# Fitting an antibody to a bacterial DUF2255 protein

A proline sits where a loop runs into a strand on our target, a bacterial DUF2255 family protein. The binder, an antibody Fv, is modelled around it.

Target sequence: MAKWTAAELTRIAETEELQLAAAGRDGTLRMPVTIWVVRHGRDLYVRSVNGADSAWLRTARDSGHGRIRAGSIDQDVDFAAADHALDDEIDHEYATKYQRYAASIIAEITSAKARSTTLRLLPRQ

Starting binder: VH: QVQLVQSGAEVKKPGSSVKVSCKASGGSFGNTYISWVRQAPGQGLEYLGYIDTTFGVTNYNEKFKGRVTITADKSTSTAYMELSSLRSEDTAVYYCARVEQGTLGLLGTIDVWGQGTMVTVSS VL: DVVMTQSPLSLPVTLGQPASISCRSSQSLRWLANGYSLNWFQQRPGQSPRRLIYKASNRDSGVPDRFSGSGSGTDFTLKISRVEAEDVGVYYCMQSKDYQFTFGQGTKLEIK

Predicted structure:
């Protein structure tokens, strides 16, 4: 299973936001979104602030793959469900990285609704 | 300051096609959406579609049933809209419009409009 | 599709008086706790549209403070506190929650 290099983790974690386009089952990229990304350990995580009904999340879960751009990184990815035992740690990563944003926005991305949508990003070989 | 400059007015016959260009200058062409909106004489604004300049993904208003094709050339910072099988009802001013980058899964809004291109369809 | 409905469609106003334009959406435009995907554009005669208000209440750069936006959920209002001659034109609301942007019908503001 492919893993992020230390350089990739640093570059993506330093990027404020990433561009994400989930692929359909036919392999074509669907409507891209700009979203937040956090690093925890050697892994990268994204969430849908709009919850499980967001179009990009449904597409990502259905096909399991897509493409991201984060600064100079342009990478095909797989989407995996996150270990929810890590929800509190991932919440902390969001609150730390995006602490300059309003508390109400942080509360949205760390809500039970958003936690349930957490995906781990994996580099695709 | 970003500007969108469109190609000049066109007169077309029914059944033909038109291709309108939209050149961006004075700002970033990447990481945005270029959308197209038209306005028939005396009428409101009607959305046609967009192209995303990061991945090249397109989306079209279903009303046009495959008559619209939107493309972009990143090397020249130019987007194009082609409308085929023209009808007199397609007589309108065609605008390109930049959609600013959104956040948190929310699309940004139109922040810059081109000057418009009048397309007249008559026999 | 999200349907946007404006009222009034024609708005004659005396110079110096206030004006108010309503925009109603068929679906909630709430995106975050206090964020709304509702935008206002002004189109002066013979010109391209220009953005006035984004996210329901934020004035775009260079827009006079006599313009203000408000509202929540499905009901939004654009107000002009004191109409000037340069405000003549058509005003459109637009939802940007869905990538299939939809506009209101437009409100033609005229000086009477």
């Amino acid at each position: 299973m492919a893993k992020w290099t230390a350089a990739e983790l640093t570059r993506i974690a330093e990027t404020e936001e990433l561009q994400l386009a989930a692929a359909g089952r036919d392999g074509t990229l669907r409507m891209p979104v700009t979203i937040w990304v956090v690093r925890h350990g050697r892994d990268l995580y994204v969430r849908s602030v709009n919850g499980a009904d967001s179009a990009w999340l449904r597409t990502a879960r259905d096909s399991g793959h897509g493409r991201i751009r984060a600064g100079s990184i342009d990478q095909d990815v797989d989407f995996a469900a996150a270990d929810h035992a890590l929800d509190d740690e991932i919440d902390h990563e969001y609150a730390t990285k995006y602490q300059r944003y309003a508390a109400s926005i942080i509360a949205e991305i760390t809500s039970a609704k958003a936690r349930s949508t957490t995906l781990r990003l994996l580099p695709r070989q | 300051q970003v500007q969108l400059v469109q190609s000049g007015a066109e007169v077309k016959k029914p059944g033909s096609s038109v291709k309108v260009s939209c050149k961006a200058s004075g700002g970033s062409f990447g990481n945005t959406y270029i959308s197209w909106v038209r306005q028939a004489p005396g009428q409101g604004l009607e959305y046609l579609g967009y192209i995303d300049t990061t991945f090249g993904v397109t989306n079209y208003n279903e009303k046009f049933k495959g008559r619209v094709t939107i493309t972009a050339d990143k090397s020249t910072s130019t987007a194009y809209m082609e409308l085929s099988s023209l009808r007199s009802e397609d007589t309108a001013v065609y605008y390109c419009a930049r959609v600013e980058q959104g956040t948190l899964g929310l699309l940004g809004t139109i922040d810059v409009w081109g000057q418009g291109t009048m397309v007249t369809v008559s026999s | 599709d999200v349907v946007m409905t404006q009222s009034p469609l024609s708005l004659p106003v005396t110079l110096g008086q206030p004006a108010s334009i309503s925009c109603r959406s068929s679906q909630s435009l709430r995106w975050l706790a206090n964020g709304y995907s509702l935008n206002w554009f002004q189109q002066r005669p013979g010109q391209s549209p220009r953005r006035l208000i984004y996210k329901a209440s934020n004035r775009d750069s260079g827009v006079p403070d006599r313009f203000s936006g408000s509202g929540s959920g499905t009901d939004f209002t654009l107000k002009i506190s004191r109409v000037e001659a340069e405000d003549v034109g058509v005003y459109y609301c637009m939802q940007s929650k869905d990538y299939q942007f939809t506009f209101g019908q437009g409100t033609k503001l005229e000086i009477k």

Every structure and outcome here reflects a computer model's view of the interface, not an experiment. Numbering runs sequentially along each chain rather than following an antibody scheme.

At the start, heavy-chain CDR-H1 and CDR-H2 surround that proline, Pro32. CDR-H3 pairs with the target's backbone at Thr34, while light-chain CDR-L1 reaches the target's helical Ile105 and Glu108. Each mutant is built on the running best and compared with it.

## Heavy-chain Y33M/F55W

Q: Heavy-chain Tyr33 touches target Pro32 and hydrogen-bonds to its backbone. Heavy-chain Phe55 lies among target Gln19, Ala21, Leu29, Pro32, Arg67, Ile68 and Arg69. Does Y33M/F55W weaken the interaction?

A: No, the predicted interaction tightens, and this becomes the running best. Trp55 keeps the old ring's neighbours and adds packing and a hydrogen bond with target Asp74. Met33 trades Pro32 for target Met31. Hydrogen bonds also appear from heavy-chain Thr54 to target Gln19, and from heavy-chain Leu104's backbone to target Glu17. Tryptophan's larger ring and NH donor plausibly suit this pocket, though either swap could be responsible.

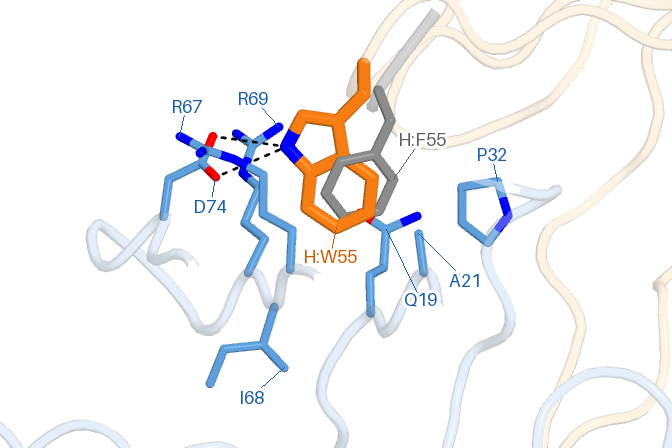
Heavy-chain F55W, old side chain gray and new orange, with target residues including Pro32, Arg69 and Asp74 in blue. Only one of the repeated predictions is pictured each time, with dashes for its possible hydrogen bonds; some don't hold up in repeat predictions, and the text doesn't count them.

## Heavy-chain G105Y

Q: Heavy-chain Gly105 forms a backbone-to-backbone hydrogen bond with target Thr34. Is G105Y a stronger binder?

A: No, it's predicted to be weaker, and is dropped. Tyrosine keeps that bond, touches target Ile35, Arg47, Val49 and Ile109, and hydrogen-bonds to Arg47's backbone. But heavy-chain Gln101 and Leu104 lose their hold on Thr34, suggesting that the added bulk disturbs the loop's fit along the strand.

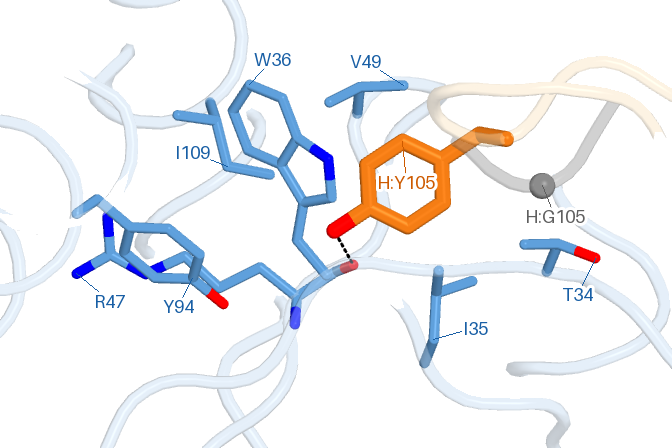
Heavy-chain G105Y with target Thr34, Ile35, Arg47 and Val49.

## Heavy-chain Q101F/G105P

Q: Heavy-chain Gln101 and Gly105 both hydrogen-bond to target Thr34, and Gln101 also rests against it. Q101F/G105P: good idea or bad idea for binding?

A: Bad idea; predicted binding drops sharply, and the running best stands. No reliable pose emerges, so contacts can't explain why. Proline lacks a backbone NH and phenylalanine lacks glutamine's polar tip, so either might undo the bonding to Thr34.

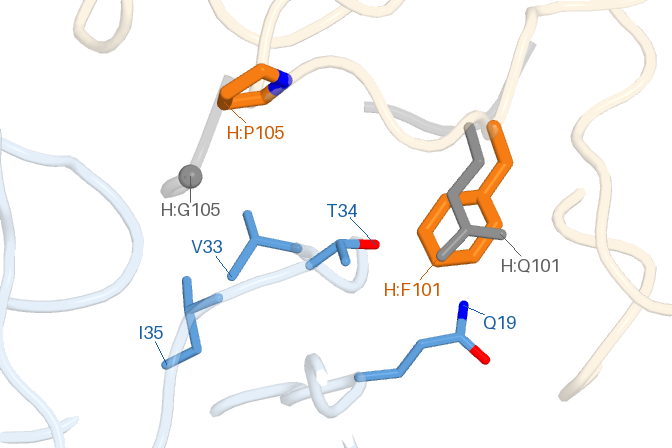
Heavy-chain Q101F/G105P, overlaid on the earlier design's pose, with target Gln19 and Thr34.

## Light-chain W31I/Y99F

Q: Light-chain Trp31 grazes target Asn50, while light-chain Tyr99 touches target Met31 and hydrogen-bonds to Pro32's backbone. Does W31I/Y99F outperform the running best?

A: No, they're predicted to perform alike, and neither swap is kept. Ile31 has no consistent partner, and Phe99 retains only the Met31 contact. The tyrosine's hydrogen bond appears dispensable.

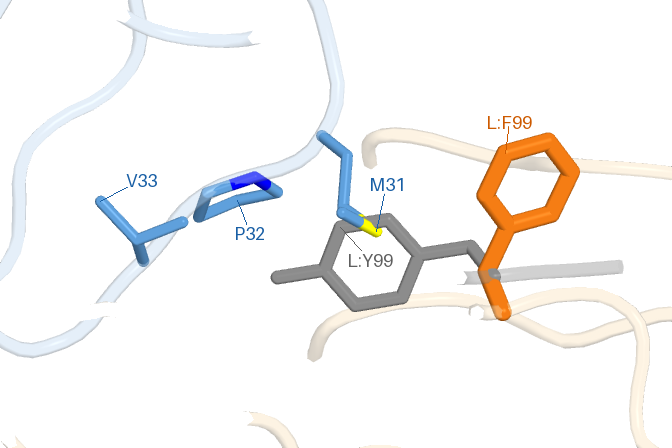
Light-chain Y99F with target Met31, Pro32 and Val33.

## Heavy-chain W55D/L104S

Q: Heavy-chain Trp55 fills the pocket beside target Asp74. Heavy-chain Leu104 leans on target Trp36, its backbone bonding to target Glu17 and Thr34. Which binds more strongly, W55D/L104S or the running best?

A: The running best, by a wide predicted margin, so it stays. The mutant can't be placed with confidence. Exchanging two large hydrophobic side chains for small polar ones probably strips away packing, and aspartate may repel Asp74, but the effects can't be separated.

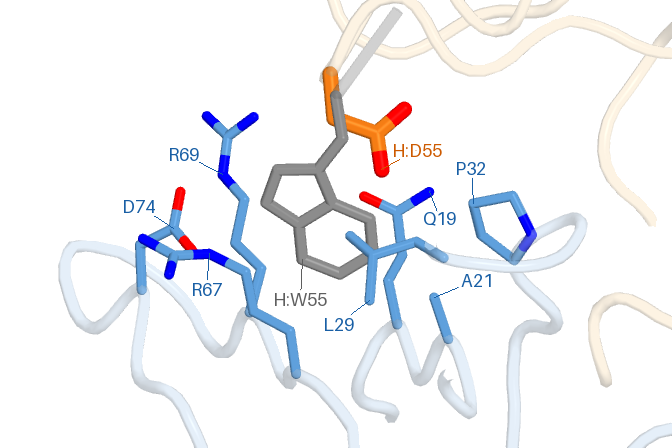
Heavy-chain W55D, overlaid on the earlier design's pose, with target Arg67, Arg69 and Asp74.

## Heavy-chain Y50M

Q: Heavy-chain Tyr50, in CDR-H2, sits against target Met31. Does Y50M weaken the interaction?

A: No, the modelled interaction tightens, making this the new running best. Met50 still touches Met31, now joined by heavy-chain Asn59. Heavy-chain Met33 picks up target Pro32 as heavy-chain Val57 releases it. A flexible side chain in place of a rigid ring may let these neighbours settle around the target loop.

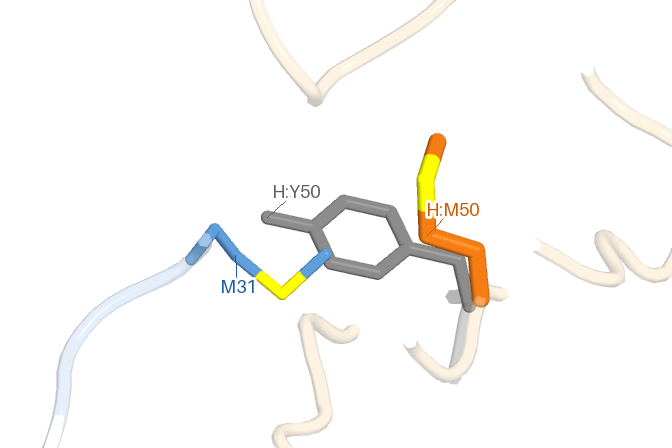
Heavy-chain Y50M with target Met31.

## Heavy-chain G102H / light-chain L32Y

Q: Heavy-chain Gly102 skims target Glu17 and Thr34, and light-chain Leu32 contacts target Val49. Is G102H/L32Y a stronger binder?

A: No, it's expected to bind about as well, and isn't kept. His102 only brushes Thr34, and Tyr32 stays on Val49. Heavy-chain Thr103 gains a hydrogen bond to target Trp36, and light-chain Arg30 a salt bridge to target Glu108. Losing heavy-chain Gln101's packing on Thr34 and Leu104's bond to Glu17 may offset those gains.

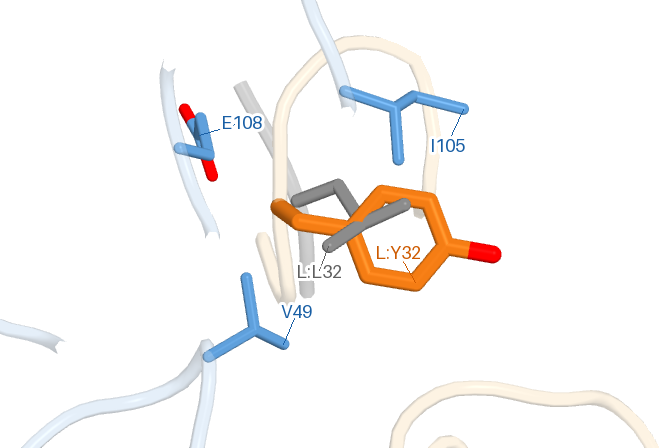
Light-chain L32Y with target Val49, Ile105 and Glu108.

## Heavy-chain L104V / light-chain Y99W

Q: Heavy-chain Leu104 engages target Glu17, Thr34 and Trp36, while light-chain Tyr99 meets target Met31 and Pro32. Does L104V/Y99W outperform the running best?

A: No, it's predicted to underperform, and is set aside. Val104 touches target Glu17, Ile35, Trp36 and Val49 but loses its backbone hydrogen bonds, and Trp99 keeps only Met31. Heavy-chain Gly102 and Gly105 gain hydrogen bonds while heavy-chain Thr54 and Thr103 lose theirs. Valine branches close to the backbone and may reshape the loop, though the tryptophan could also contribute.

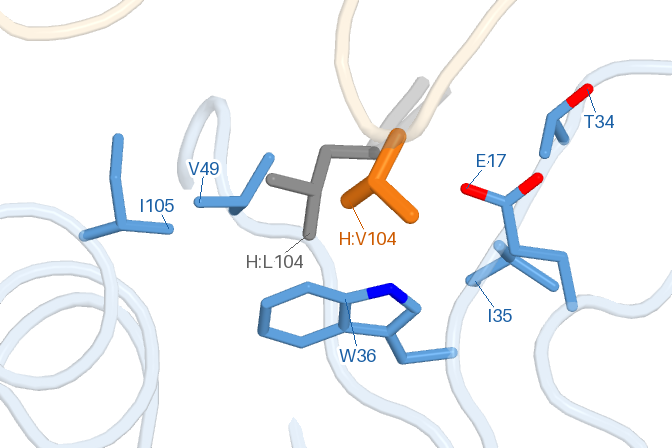
Heavy-chain L104V with target Glu17, Thr34, Ile35 and Trp36.

## Heavy-chain Q101Y/L104F

Q: The side chains of heavy-chain Gln101 and Leu104 rest on target Thr34 and Trp36, respectively. Q101Y/L104F: good idea or bad idea?

A: Neither, really. Predicted binding holds steady, as does the running best. Tyr101 shifts to target Gln19, while Phe104 preserves leucine's contacts and adds target Val49, Ile105 and Ile109. Losses at target Pro32, Gln19 and Glu108 elsewhere in the interface may cancel any benefit.

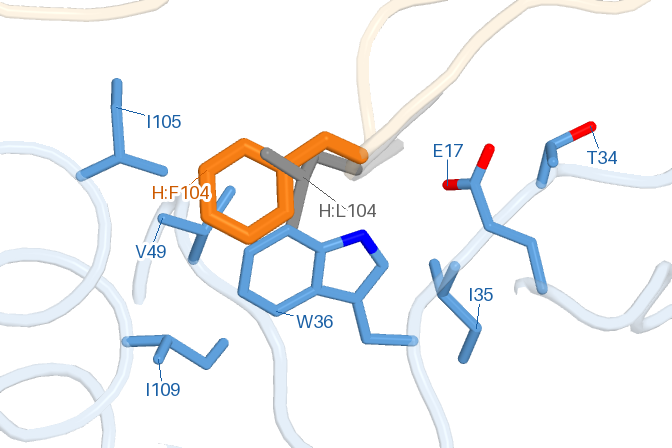
Heavy-chain L104F with target Trp36, Val49, Ile105 and Ile109.

## Heavy-chain N31L

Q: Heavy-chain Asn31, in CDR-H1, lies against target Gln19. Does N31L weaken the interaction?

A: No, the computed interaction is essentially unaffected, and asparagine stays. Leucine makes only glancing contact with the polar Gln19, suggesting that the original packing contributes little.

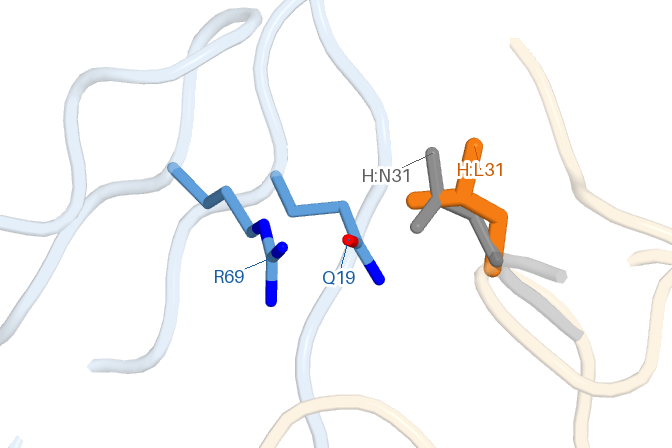
Heavy-chain N31L with target Gln19 and Arg69.

## Heavy-chain N31D

Q: N31D puts a negative charge where heavy-chain Asn31 meets target Gln19. Is this mutant a stronger binder?

A: No, it's predicted to bind about as well, and isn't adopted. Aspartate just brushes target Gln19 and Arg69. No salt bridge forms, which may be why the opposite charges bring no gain.

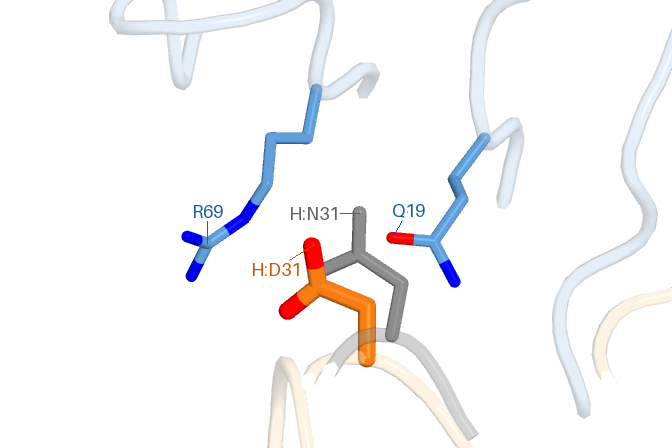
Heavy-chain N31D with target Gln19 and Arg69.

## Light-chain L32W/Y99V

Q: Light-chain Leu32 touches target Val49, and light-chain Tyr99 contacts target Met31 and Pro32's backbone. Does L32W/Y99V outperform the running best?

A: No, their modelled binding is alike, so nothing carries forward. Trp32 moves to target Ile105, Val99 holds only Met31, and light-chain Arg30 forms a salt bridge with target Glu108. Both swapped positions seem to accept quite different shapes.

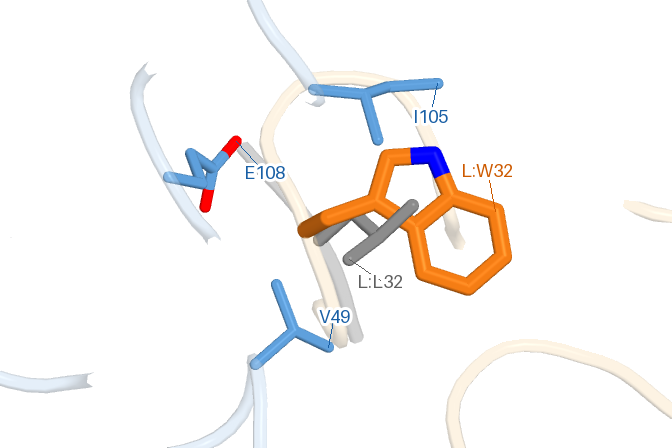
Light-chain L32W with target Val49, Ile105 and Glu108.

## Heavy-chain T103G/L104H

Q: Heavy-chain Thr103 and Leu104 both hydrogen-bond to target Glu17, and Leu104 also meets target Thr34 and Trp36. Which binds more strongly, T103G/L104H or the running best?

A: The running best is predicted to bind more strongly, and remains. His104 keeps the Thr34 pairing and both touches and hydrogen-bonds to Trp36, but neither new residue bonds to Glu17. That loss, glycine's flexibility or histidine's polarity could explain the decline.

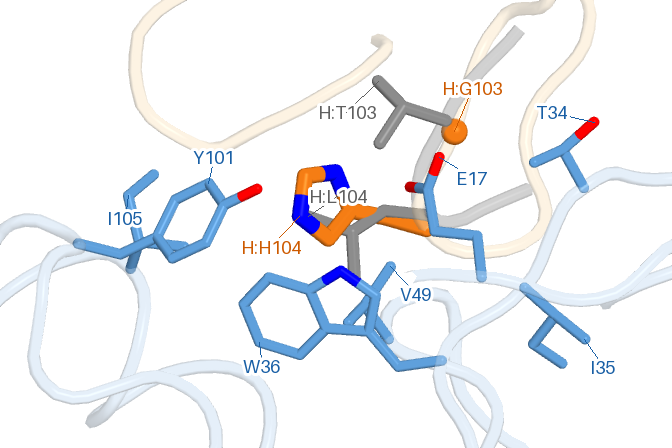
Heavy-chain T103G/L104H with target Glu17, Thr34 and Trp36.

## Heavy-chain W55S/G102R

Q: Heavy-chain Trp55 spans the pocket from target Pro32 to Asp74, while heavy-chain Gly102 grazes target Glu17 and Thr34. Does W55S/G102R weaken the interaction?

A: Yes, it greatly weakens the predicted interaction, and is discarded. There is no dependable pose to inspect. Serine would probably leave the pocket largely empty, though arginine might also crowd CDR-H3.

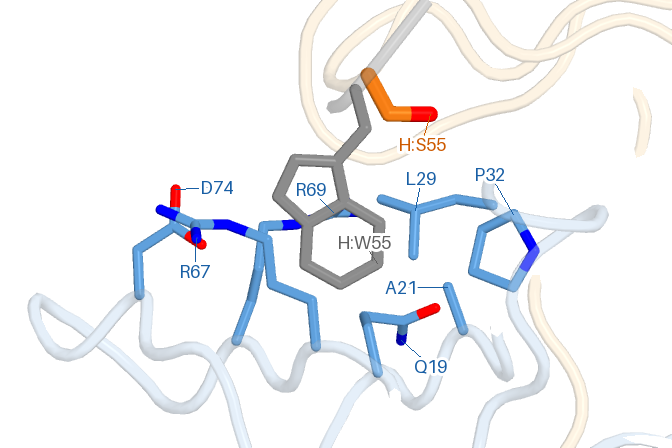
Heavy-chain W55S, overlaid on the earlier design's pose, with target Pro32, Arg69 and Asp74.

## Heavy-chain M33Y/T103S

Q: Heavy-chain Met33 touches target Met31 and Pro32, and heavy-chain Thr103 hydrogen-bonds to target Glu17. Is M33Y/T103S a stronger binder?

A: No, predicted binding is about the same, and the running best stands. The restored tyrosine keeps both contacts and bonds to Pro32's backbone, while serine's hydroxyl maintains the Glu17 bond. This hints that F55W mattered more than Y33M earlier, although no mutant isolates it.

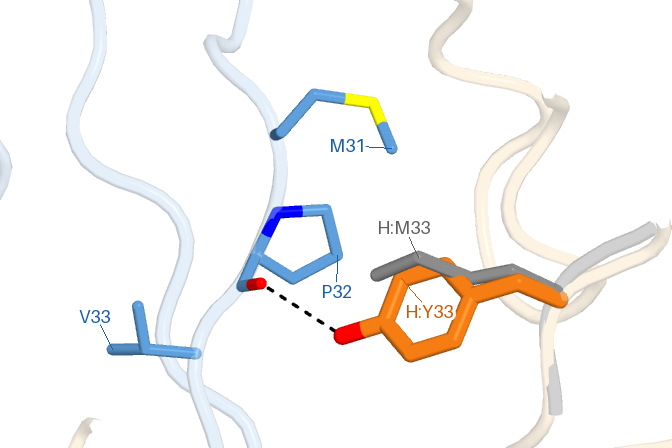
Heavy-chain M33Y with target Met31, Pro32 and Val33.

## Heavy-chain L104F

Q: Heavy-chain Leu104 rests on target Trp36, its backbone bonded to target Glu17 and Thr34. L104F alone: good idea or bad idea?

A: Neither. Computed binding holds steady, and leucine stays. Phenylalanine again preserves those contacts and reaches target Val49, Ile105 and Ile109. The extra hydrophobic contact apparently adds little.

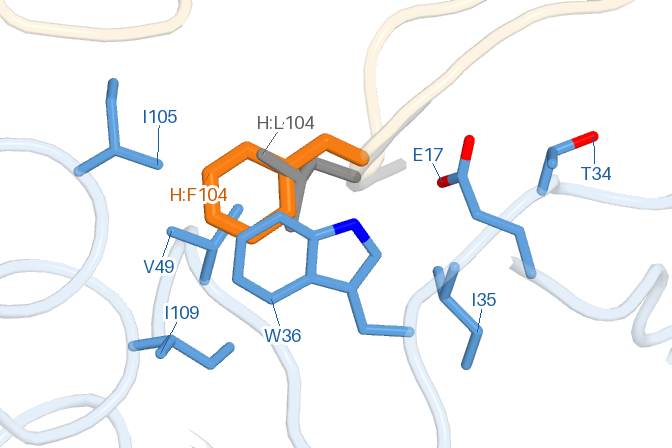
Heavy-chain L104F with target Glu17, Thr34, Trp36 and Val49.

## What this target wants

The overall best carries heavy-chain Y33M/Y50M/F55W and is predicted to bind far better than the start, with a confidently modelled interface.

Final binder: VH: QVQLVQSGAEVKKPGSSVKVSCKASGGSFGNTMISWVRQAPGQGLEYLGMIDTTWGVTNYNEKFKGRVTITADKSTSTAYMELSSLRSEDTAVYYCARVEQGTLGLLGTIDVWGQGTMVTVSS VL: DVVMTQSPLSLPVTLGQPASISCRSSQSLRWLANGYSLNWFQQRPGQSPRRLIYKASNRDSGVPDRFSGSGSGTDFTLKISRVEAEDVGVYYCMQSKDYQFTFGQGTKLEIK

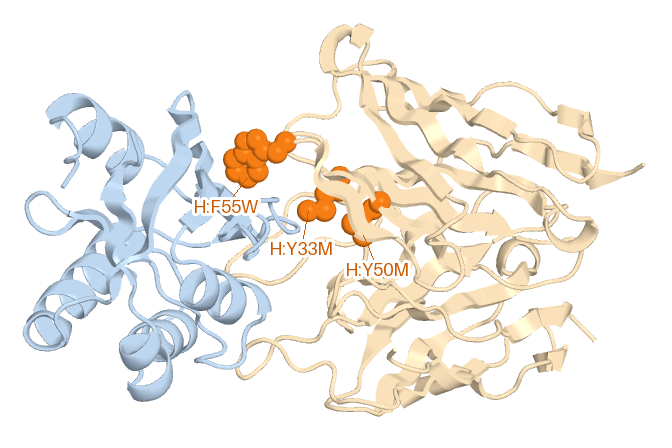
The final complex, target pale blue and binder pale orange, with heavy-chain Y33M/Y50M/F55W as orange spheres.

The predictions favor a large aromatic at heavy-chain 55, where tryptophan fills the pocket beside target Pro32 and bonds to Asp74. Against target Met31, they prefer methionine to tyrosine at heavy-chain 50, while either seems to serve at heavy-chain 33.

In CDR-H3, they favor keeping the backbone paired with target Thr34, with a small hydroxyl side chain at heavy-chain 103 for target Glu17, leucine or phenylalanine at 104 against target Trp36, and glycine at 105. Heavy-chain 31 and light-chain 31 and 32 look tolerant, and light-chain 99 accepts phenylalanine or valine.

The predictions argue against small polar residues at heavy-chain 55, against serine, valine or histidine at 104, and against tyrosine or proline at 105, though most of that evidence comes from paired swaps. Extra contacts appear to be a poor trade when they cost the backbone pairing with the target's strand.